# Mutating a minibinder against a bacterial DUF3892 protein

The target was a bacterial DUF3892 domain-containing protein: MTEIEITGIRKDNGNHENPFEAISHYRWVQHGTDNGGISPRLKVVGWLDDGVKAYVERVRPRAYCYVNTSRNGTRFLQTEADATEQNNLLKLPEV

The starting design was a 94-residue minibinder: DPFEELKEAAEKFRKELEKARKGSIDAEDLYFFFLMFMDEAEEALEDSDGGLSPDELEAVFTLAEEAASILEENVPPDRKRYVRRRMERFERFQ

Folding the sequences together gives this model.
Amino acid sequence: MTEIEITGIRKDNGNHENPFEAISHYRWVQHGTDNGGISPRLKVVGWLDDGVKAYVERVRPRAYCYVNTSRNGTRFLQTEADATEQNNLLKLPEV
Amino acid sequence: DPFEELKEAAEKFRKELEKARKGSIDAEDLYFFFLMFMDEAEEALEDSDGGLSPDELEAVFTLAEEAASILEENVPPDRKRYVRRRMERFERFQ
């Protein structure tokens, strides 16, 4: 199964009620390879729609992402609920 | 220029395809490179200012069809469905 690690975020300069909408790009690395990059949010969302798994691993164990939709219809990645919020995408380094 | 980006994506994908033929990477790695190429191809097709010539359009579809055929023969059944679905979405641009 194709997996990528999300290792960073890039935010736009817009005003957003939902902070996940402020993320314009994700930095990623393809698991087990040296392939990686920074890609626009909707491109990465499309990869998950096409069967790619994405995860965050600021701490172990890794947290997998799913695609969520804001009230405005904006699609974005979010990690599965975790009481500690340790692998929240918003905590990743800004790039 | 979106068409230069597409040409670069096609060249990168063709190199990864060669690695897969030699066994240097597996089919799941190739699938991700295929998705990256397909995304660039769709972006180029959606750009009204940068329309592909008929020859360029045919070359893009030929490469995509070749890649899909190789992937379908080399990936697990559940991934075959993803390859087919991705190609069906892409072919709507014809």

The site on the target comprised Lys43, Trp47 and Asp50 in helices, Thr2, Ile4 and Trp28 in strands, and Met1, Gln30, Thr33, Asp34, Asn35, Gly51 and Val52 in loops. The binder faced it with its second and fourth helices. All structures and binding effects described here were computed, and none was measured in a laboratory. Each mutant was compared with its parent, the best design up to that point. Mutations always refer to the binder.

1. Glu28→Leu/Phe33→Leu/Met36→Tyr/Glu40→Tyr sharply decreased predicted affinity. On helix 2, Leu28 lost the glutamate's hydrogen bonds to target Thr2, and Leu33 only grazed target Asn35. Tyr36 added contact with target Trp47, but Tyr40 replaced a salt bridge to target Lys43 with simple packing. Trading polar pairings for bulk may have been costly. The starting design remained the parent.

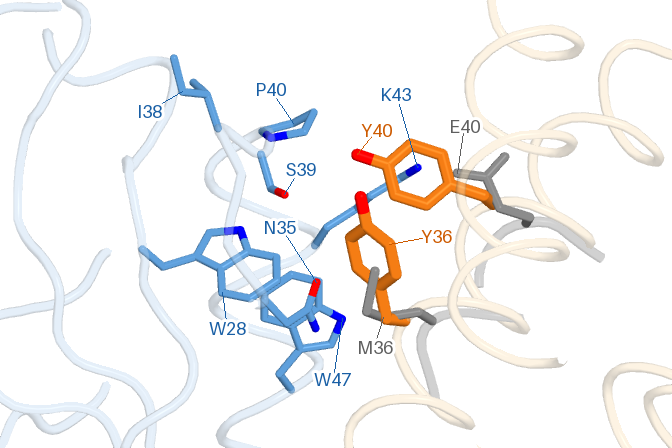
Met36→Tyr and Glu40→Tyr near target Trp28, Lys43 and Trp47, with old side chains in gray, new ones in orange and target residues in blue. Throughout, dashed lines are the polar contacts of just the one model drawn; the text counts only contacts that most of the models share.

2. Asp26→Thr/Tyr31→Phe/Phe32→Leu/Arg79→Lys was computed to be favorable. Without its hydroxyl, residue 31 gave up a hydrogen bond to the backbone of target Asp50 and lay against target Thr2, Asp50 and Val52. The smaller Leu32 kept target Trp28, Gln30 and Trp47 while releasing Thr2, Ile4 and Val52, and the binder's Leu35 now reached Trp47. Loop residue 26 and helix 4 residue 79 made little or no contact. Helix 2 may have settled more comfortably, though no single mutation could be credited. This mutant became the parent.

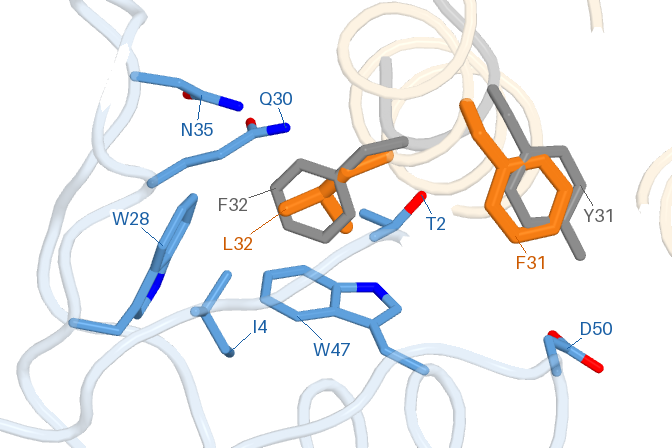
Phe32→Leu and Tyr31→Phe with target Thr2, Trp28, Gln30, Trp47 and Asp50.

3. With Ile25→Phe/Glu28→Arg/Leu35→Phe/Tyr82→His, predicted affinity fell steeply. In the parent, these residues had touched target Thr33, the Met1 end of the chain, Trp47 and Asp50, and Asp50 and Gly51, respectively. The mutant could not be placed reliably on the target, so no new contacts were available to explain the loss. It was discarded.

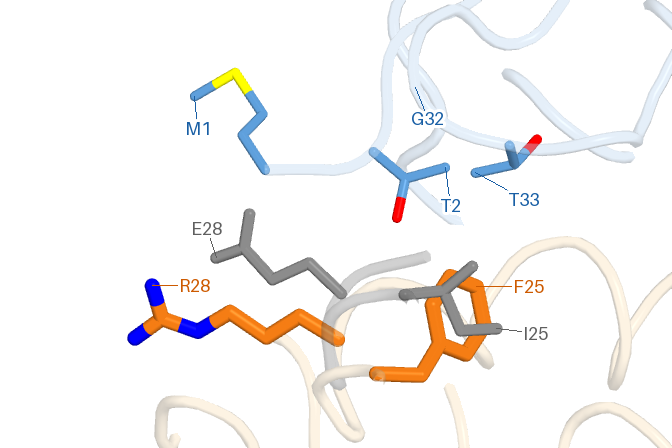
Glu28→Arg and Ile25→Phe beside target Met1, Thr2 and Thr33.

4. Phe31→Tyr/Leu32→Ile/Leu35→Val was computed to be strongly unfavorable. Tyr31 regained its hydrogen bond, and Val35 still touched target Trp47 and Asp50, but Ile32 shifted away from both target tryptophans toward Thr2, Glu3 and Val52. The binder's Asp39 also came close to the like-charged target Asp50. Isoleucine and valine branch near the backbone and suit helices less well than leucine, which may have disturbed the fit. The parent was kept.

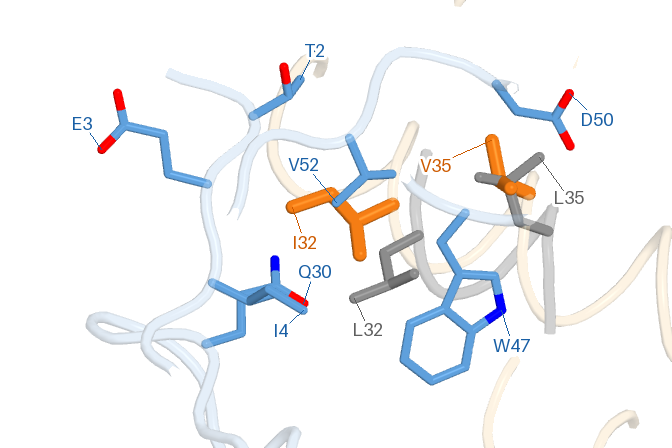
Leu32→Ile and Leu35→Val with target Thr2, Glu3, Gln30, Trp47, Asp50 and Val52.

5. For Glu28→Met/Asp29→Phe/Leu35→Phe/Met36→Phe, the result was a large decrease in predicted affinity. Two acids that had met target Met1, Thr2, Gln30 and Thr33 became hydrophobic, and two flexible side chains beside target Trp47 became rings. Crowding was plausible, but the model gave no trustworthy complex in which to check it. Nothing was carried forward.

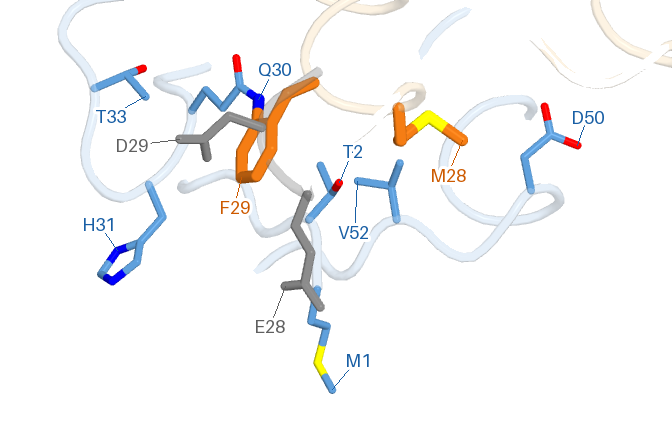
Asp29→Phe and Glu28→Met near target Met1, Thr2, Gln30 and Thr33.

6. Met36→Gln, on its own, increased predicted affinity. Glutamine preserved the methionine's contacts with target Trp28 and Trp47 and added a hydrogen bond to target Asn35. Its similar length and amide tip probably suited a spot where aromatic surface bordered a polar loop. Nearby, the binder's Arg85 replaced Arg89 in a salt bridge to target Asp50. The mutant became the parent.

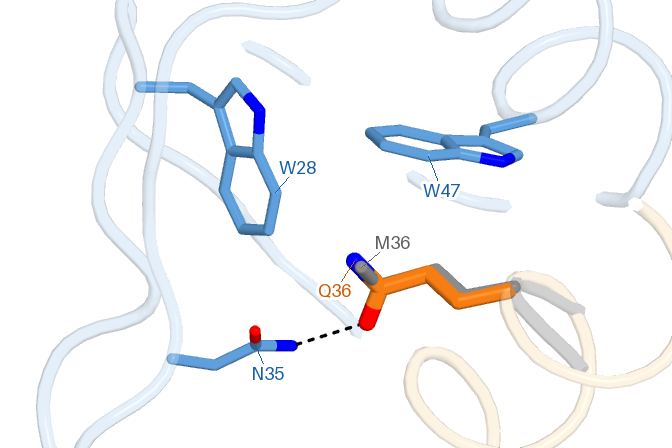
Met36→Gln with target Trp28, Asn35 and Trp47.

7. Leu30→Phe/Asp49→Glu/Tyr82→Ala was computed to be favorable. Binder residues 30 and 49 had no persistent target contact before or after. On helix 4, Ala82 still touched target Asp50 but no longer reached Gly51, and a few polar contacts elsewhere disappeared. The contacts did not explain the gain, but all three mutations passed into the new parent.

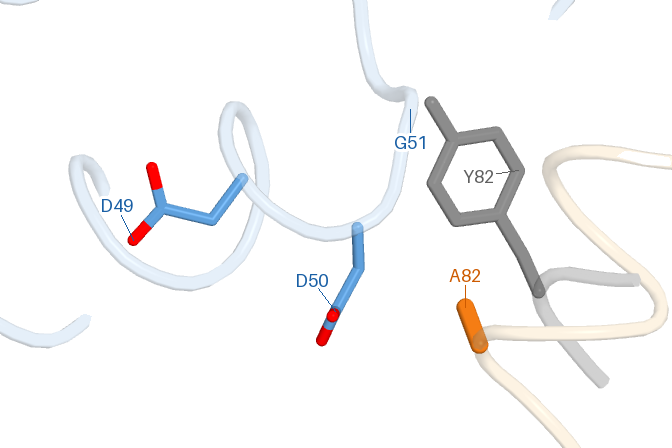
Tyr82→Ala beside target Asp49, Asp50 and Gly51.

8. Asp29→Asn/Phe33→Ala/Gln36→Glu/Ala82→Met decreased predicted affinity. Asn29 gained a hydrogen bond to target Gln30, while Glu36 and Met82 kept their predecessors' contacts. Ala33 largely lost the ring's contact with target Thr33 and Asn35. That loss could have mattered, as could placing a negative charge against the target's tryptophans. The parent stayed.

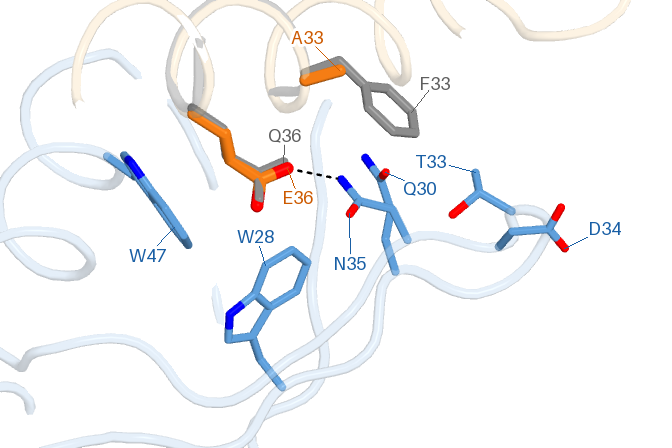
Gln36→Glu and Phe33→Ala with target Trp28, Thr33, Asn35 and Trp47.

9. The mutant Leu35→Ala/Lys79→Glu/Arg85→Ser was computed to be unfavorable. Glu79 made new hydrogen bonds to target Thr2 and, through the backbone, Asp50. However, Ala35 scarcely reached target Trp47, and Ser85 abandoned a salt bridge to Asp50. The lost packing and charge pairing apparently outweighed the new bonds, and the mutant was set aside.

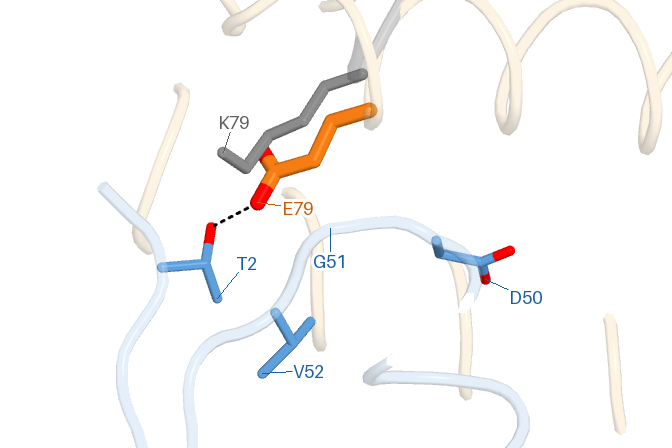
Lys79→Glu near target Thr2, Asp50, Gly51 and Val52.

10. Leu35→Phe alone lowered predicted affinity. The ring touched target Asp50 but lost Trp47. The binder also lost the hydrogen bond from Asp39 to Trp47 and the salt bridges from Glu40 and Arg85 to target Lys43 and Asp50. A poorly fitting ring seemed to have displaced its neighbors, so leucine was retained.

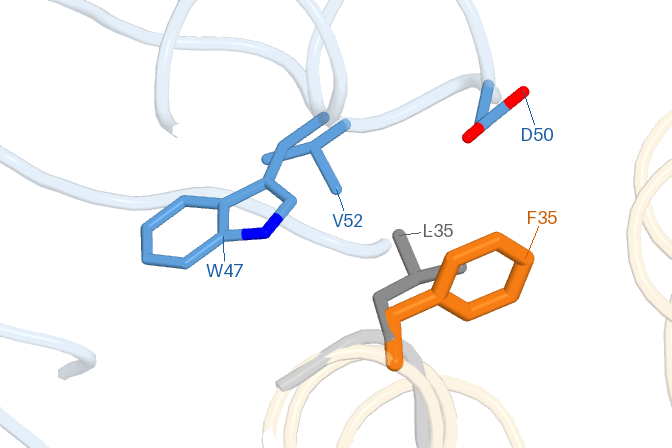
Leu35→Phe with target Trp47, Asp50 and Val52.

11. Glu16→Leu/Leu32→Glu/Leu35→Tyr/Asp39→Ser was computed to be highly unfavorable. It removed a helix 1 acid lying near target Asp34, but also replaced both leucines that covered target Trp47 and the aspartate that hydrogen-bonded to it. No dependable binding arrangement emerged. A charge at 32 and a ring at 35 were plausible causes, and the parent was unchanged.

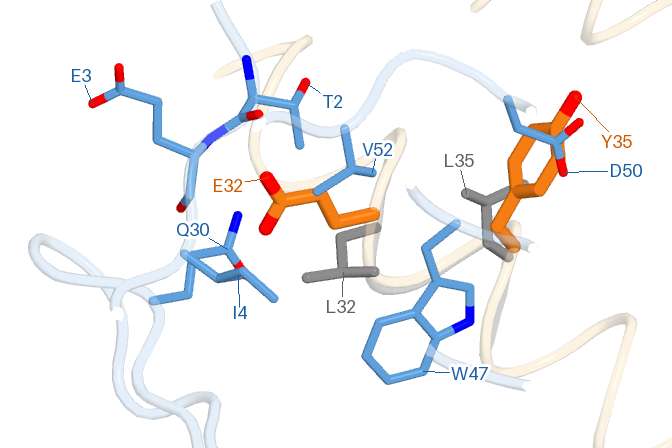
Leu32→Glu and Leu35→Tyr, laid onto the parent's pose, near target Gln30, Trp47, Asp50 and Val52.

12. Asp29→Gly/Phe31→Tyr/Glu40→Lys left predicted affinity about level. Gly29 lost target Thr33 but kept the backbone hydrogen bond to Gln30. Tyr31 retained the ring's packing and bonded to the backbone of target Asp50, while Lys40 lost the salt bridge to target Lys43. Either these changes were minor or they offset one another. The parent was kept.

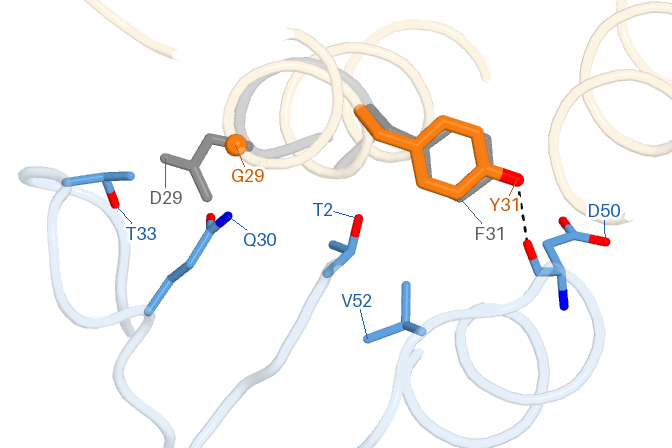
Phe31→Tyr and Asp29→Gly with target Thr2, Gln30, Thr33, Asp50 and Val52.

13. Under Glu28→Arg/Leu32→Phe/Gln36→Met, predicted affinity decreased greatly. Arg28 lost the hydrogen bond to the backbone of target Met1, and Met36 lost target Asn35 and Trp47. Phe32 again spread onto target Thr2, Ile4 and Val52, while the binder's Asp29 came away from target Gln30 and Thr33. The larger ring may have gained contacts at its neighbors' expense. The mutant was dropped.

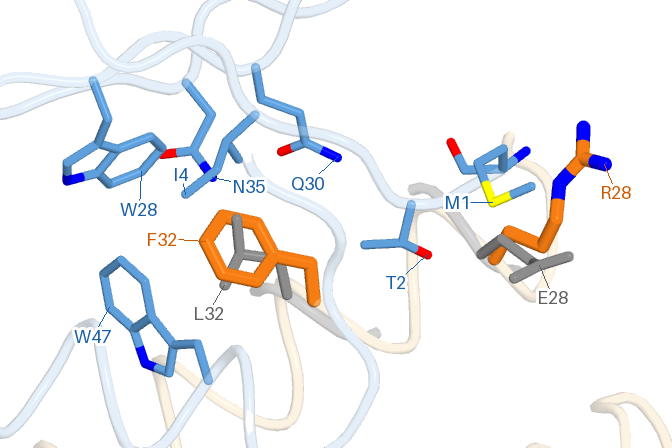
Leu32→Phe and Glu28→Arg near target Met1, Thr2, Ile4, Trp28, Gln30 and Trp47.

14. Glu16→Asp/Phe33→Val/Gln36→Met was computed to be roughly neutral. Val33 only brushed target Asn35, and Met36 kept both target tryptophans without the hydrogen bond to Asn35. The shorter Asp16 no longer sat close to target Asp34, and relief of that repulsion may have compensated. Neither Phe33 nor Gln36 appeared indispensable, but the parent stayed.

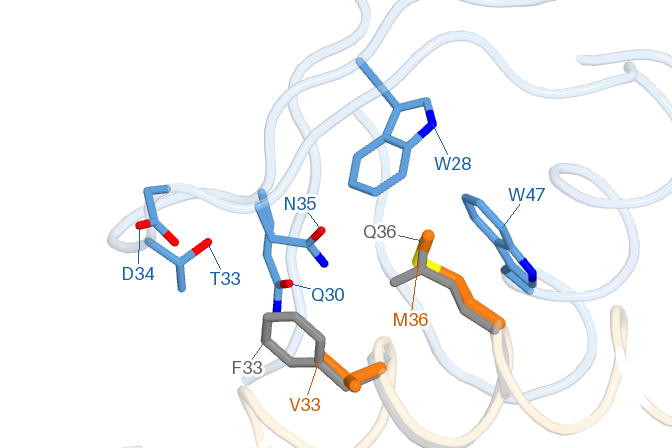
Gln36→Met and Phe33→Val with target Trp28, Thr33, Asn35 and Trp47.

15. Asp29→Gln/Gly50→Ala/Asp55→Glu produced little change in predicted affinity. Gln29 kept the contact with target Thr33 and the backbone hydrogen bond to Gln30, a bond that needs no particular side chain. Binder residues 50, in a loop, and 55, on helix 3, remained off the interface. The parent was retained.

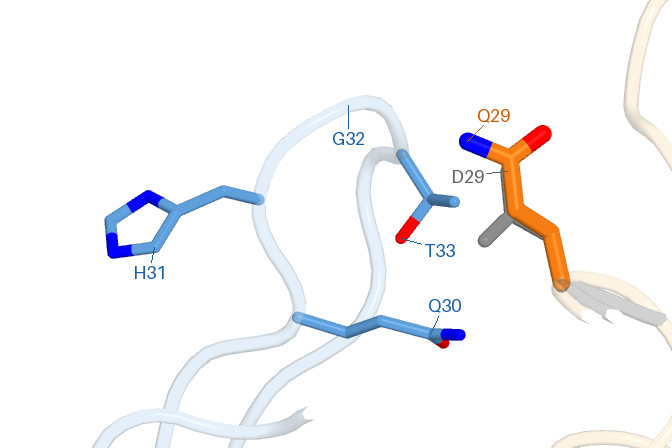
Asp29→Gln beside target Gln30, His31, Gly32 and Thr33.

16. Phe31→His/Asp39→Asn/Lys79→Arg was computed to be unfavorable. His31 hydrogen-bonded to target Thr2 and the Asp50 backbone but gave up the phenyl ring's packing, including that against Val52. Asn39 kept the bond to target Trp47, and Arg79 remained marginal. Lost hydrophobic contact at 31 seemed the likeliest cause, and the mutations were not kept.

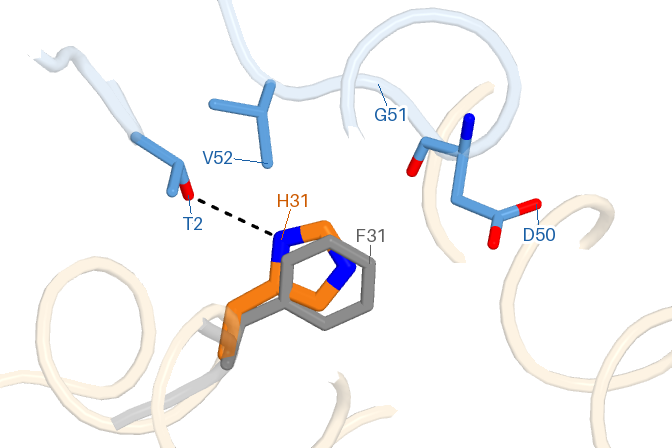
Phe31→His with target Thr2, Asp50, Gly51 and Val52.

The best design overall was mutant 7, which carried Asp26→Thr/Leu30→Phe/Tyr31→Phe/Phe32→Leu/Met36→Gln/Asp49→Glu/Arg79→Lys/Tyr82→Ala. Its interface was modelled confidently, and its predicted affinity was far above that of the starting design.

Its sequence was: DPFEELKEAAEKFRKELEKARKGSITAEDFFLFFLQFMDEAEEALEDSEGGLSPDELEAVFTLAEEAASILEENVPPDKKRAVRRRMERFERFQ

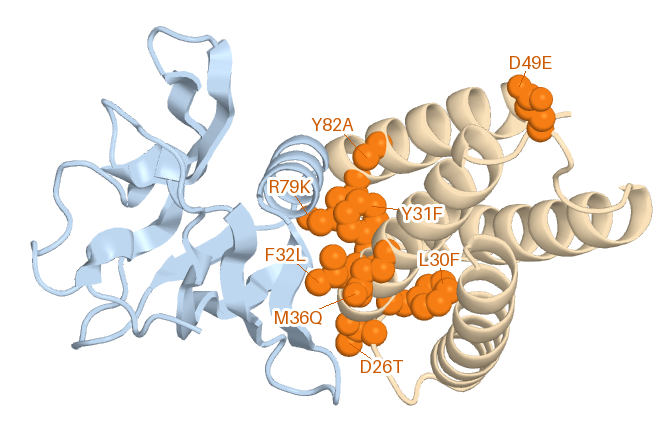
The whole final complex, with the target in pale blue, the binder in pale orange and side chains that differ from the start as orange spheres.

The predictions favored a closely fitted helix 2 across target Trp28 and Trp47. That meant leucine at binder positions 32 and 35, a phenylalanine or tyrosine ring at 31 against target Thr2 and Val52, and glutamine at 36 reaching target Asn35. Only the preferences for Leu35 over phenylalanine and Gln36 over methionine were tested singly.

Around this core, the favored design placed Glu28 at target Met1 and Thr2, Asp39 at Trp47, Glu40 and Glu43 at Lys43, and Arg85 and Arg86 at Asp50. Binder positions 29, 33 and 40 tolerated some substitution, and alanine sufficed at 82. The predictions argued against replacing Glu28 or either leucine, adding a ring at 36, or trading the packing at 31 for hydrogen bonds, although most of that evidence came from combined mutations.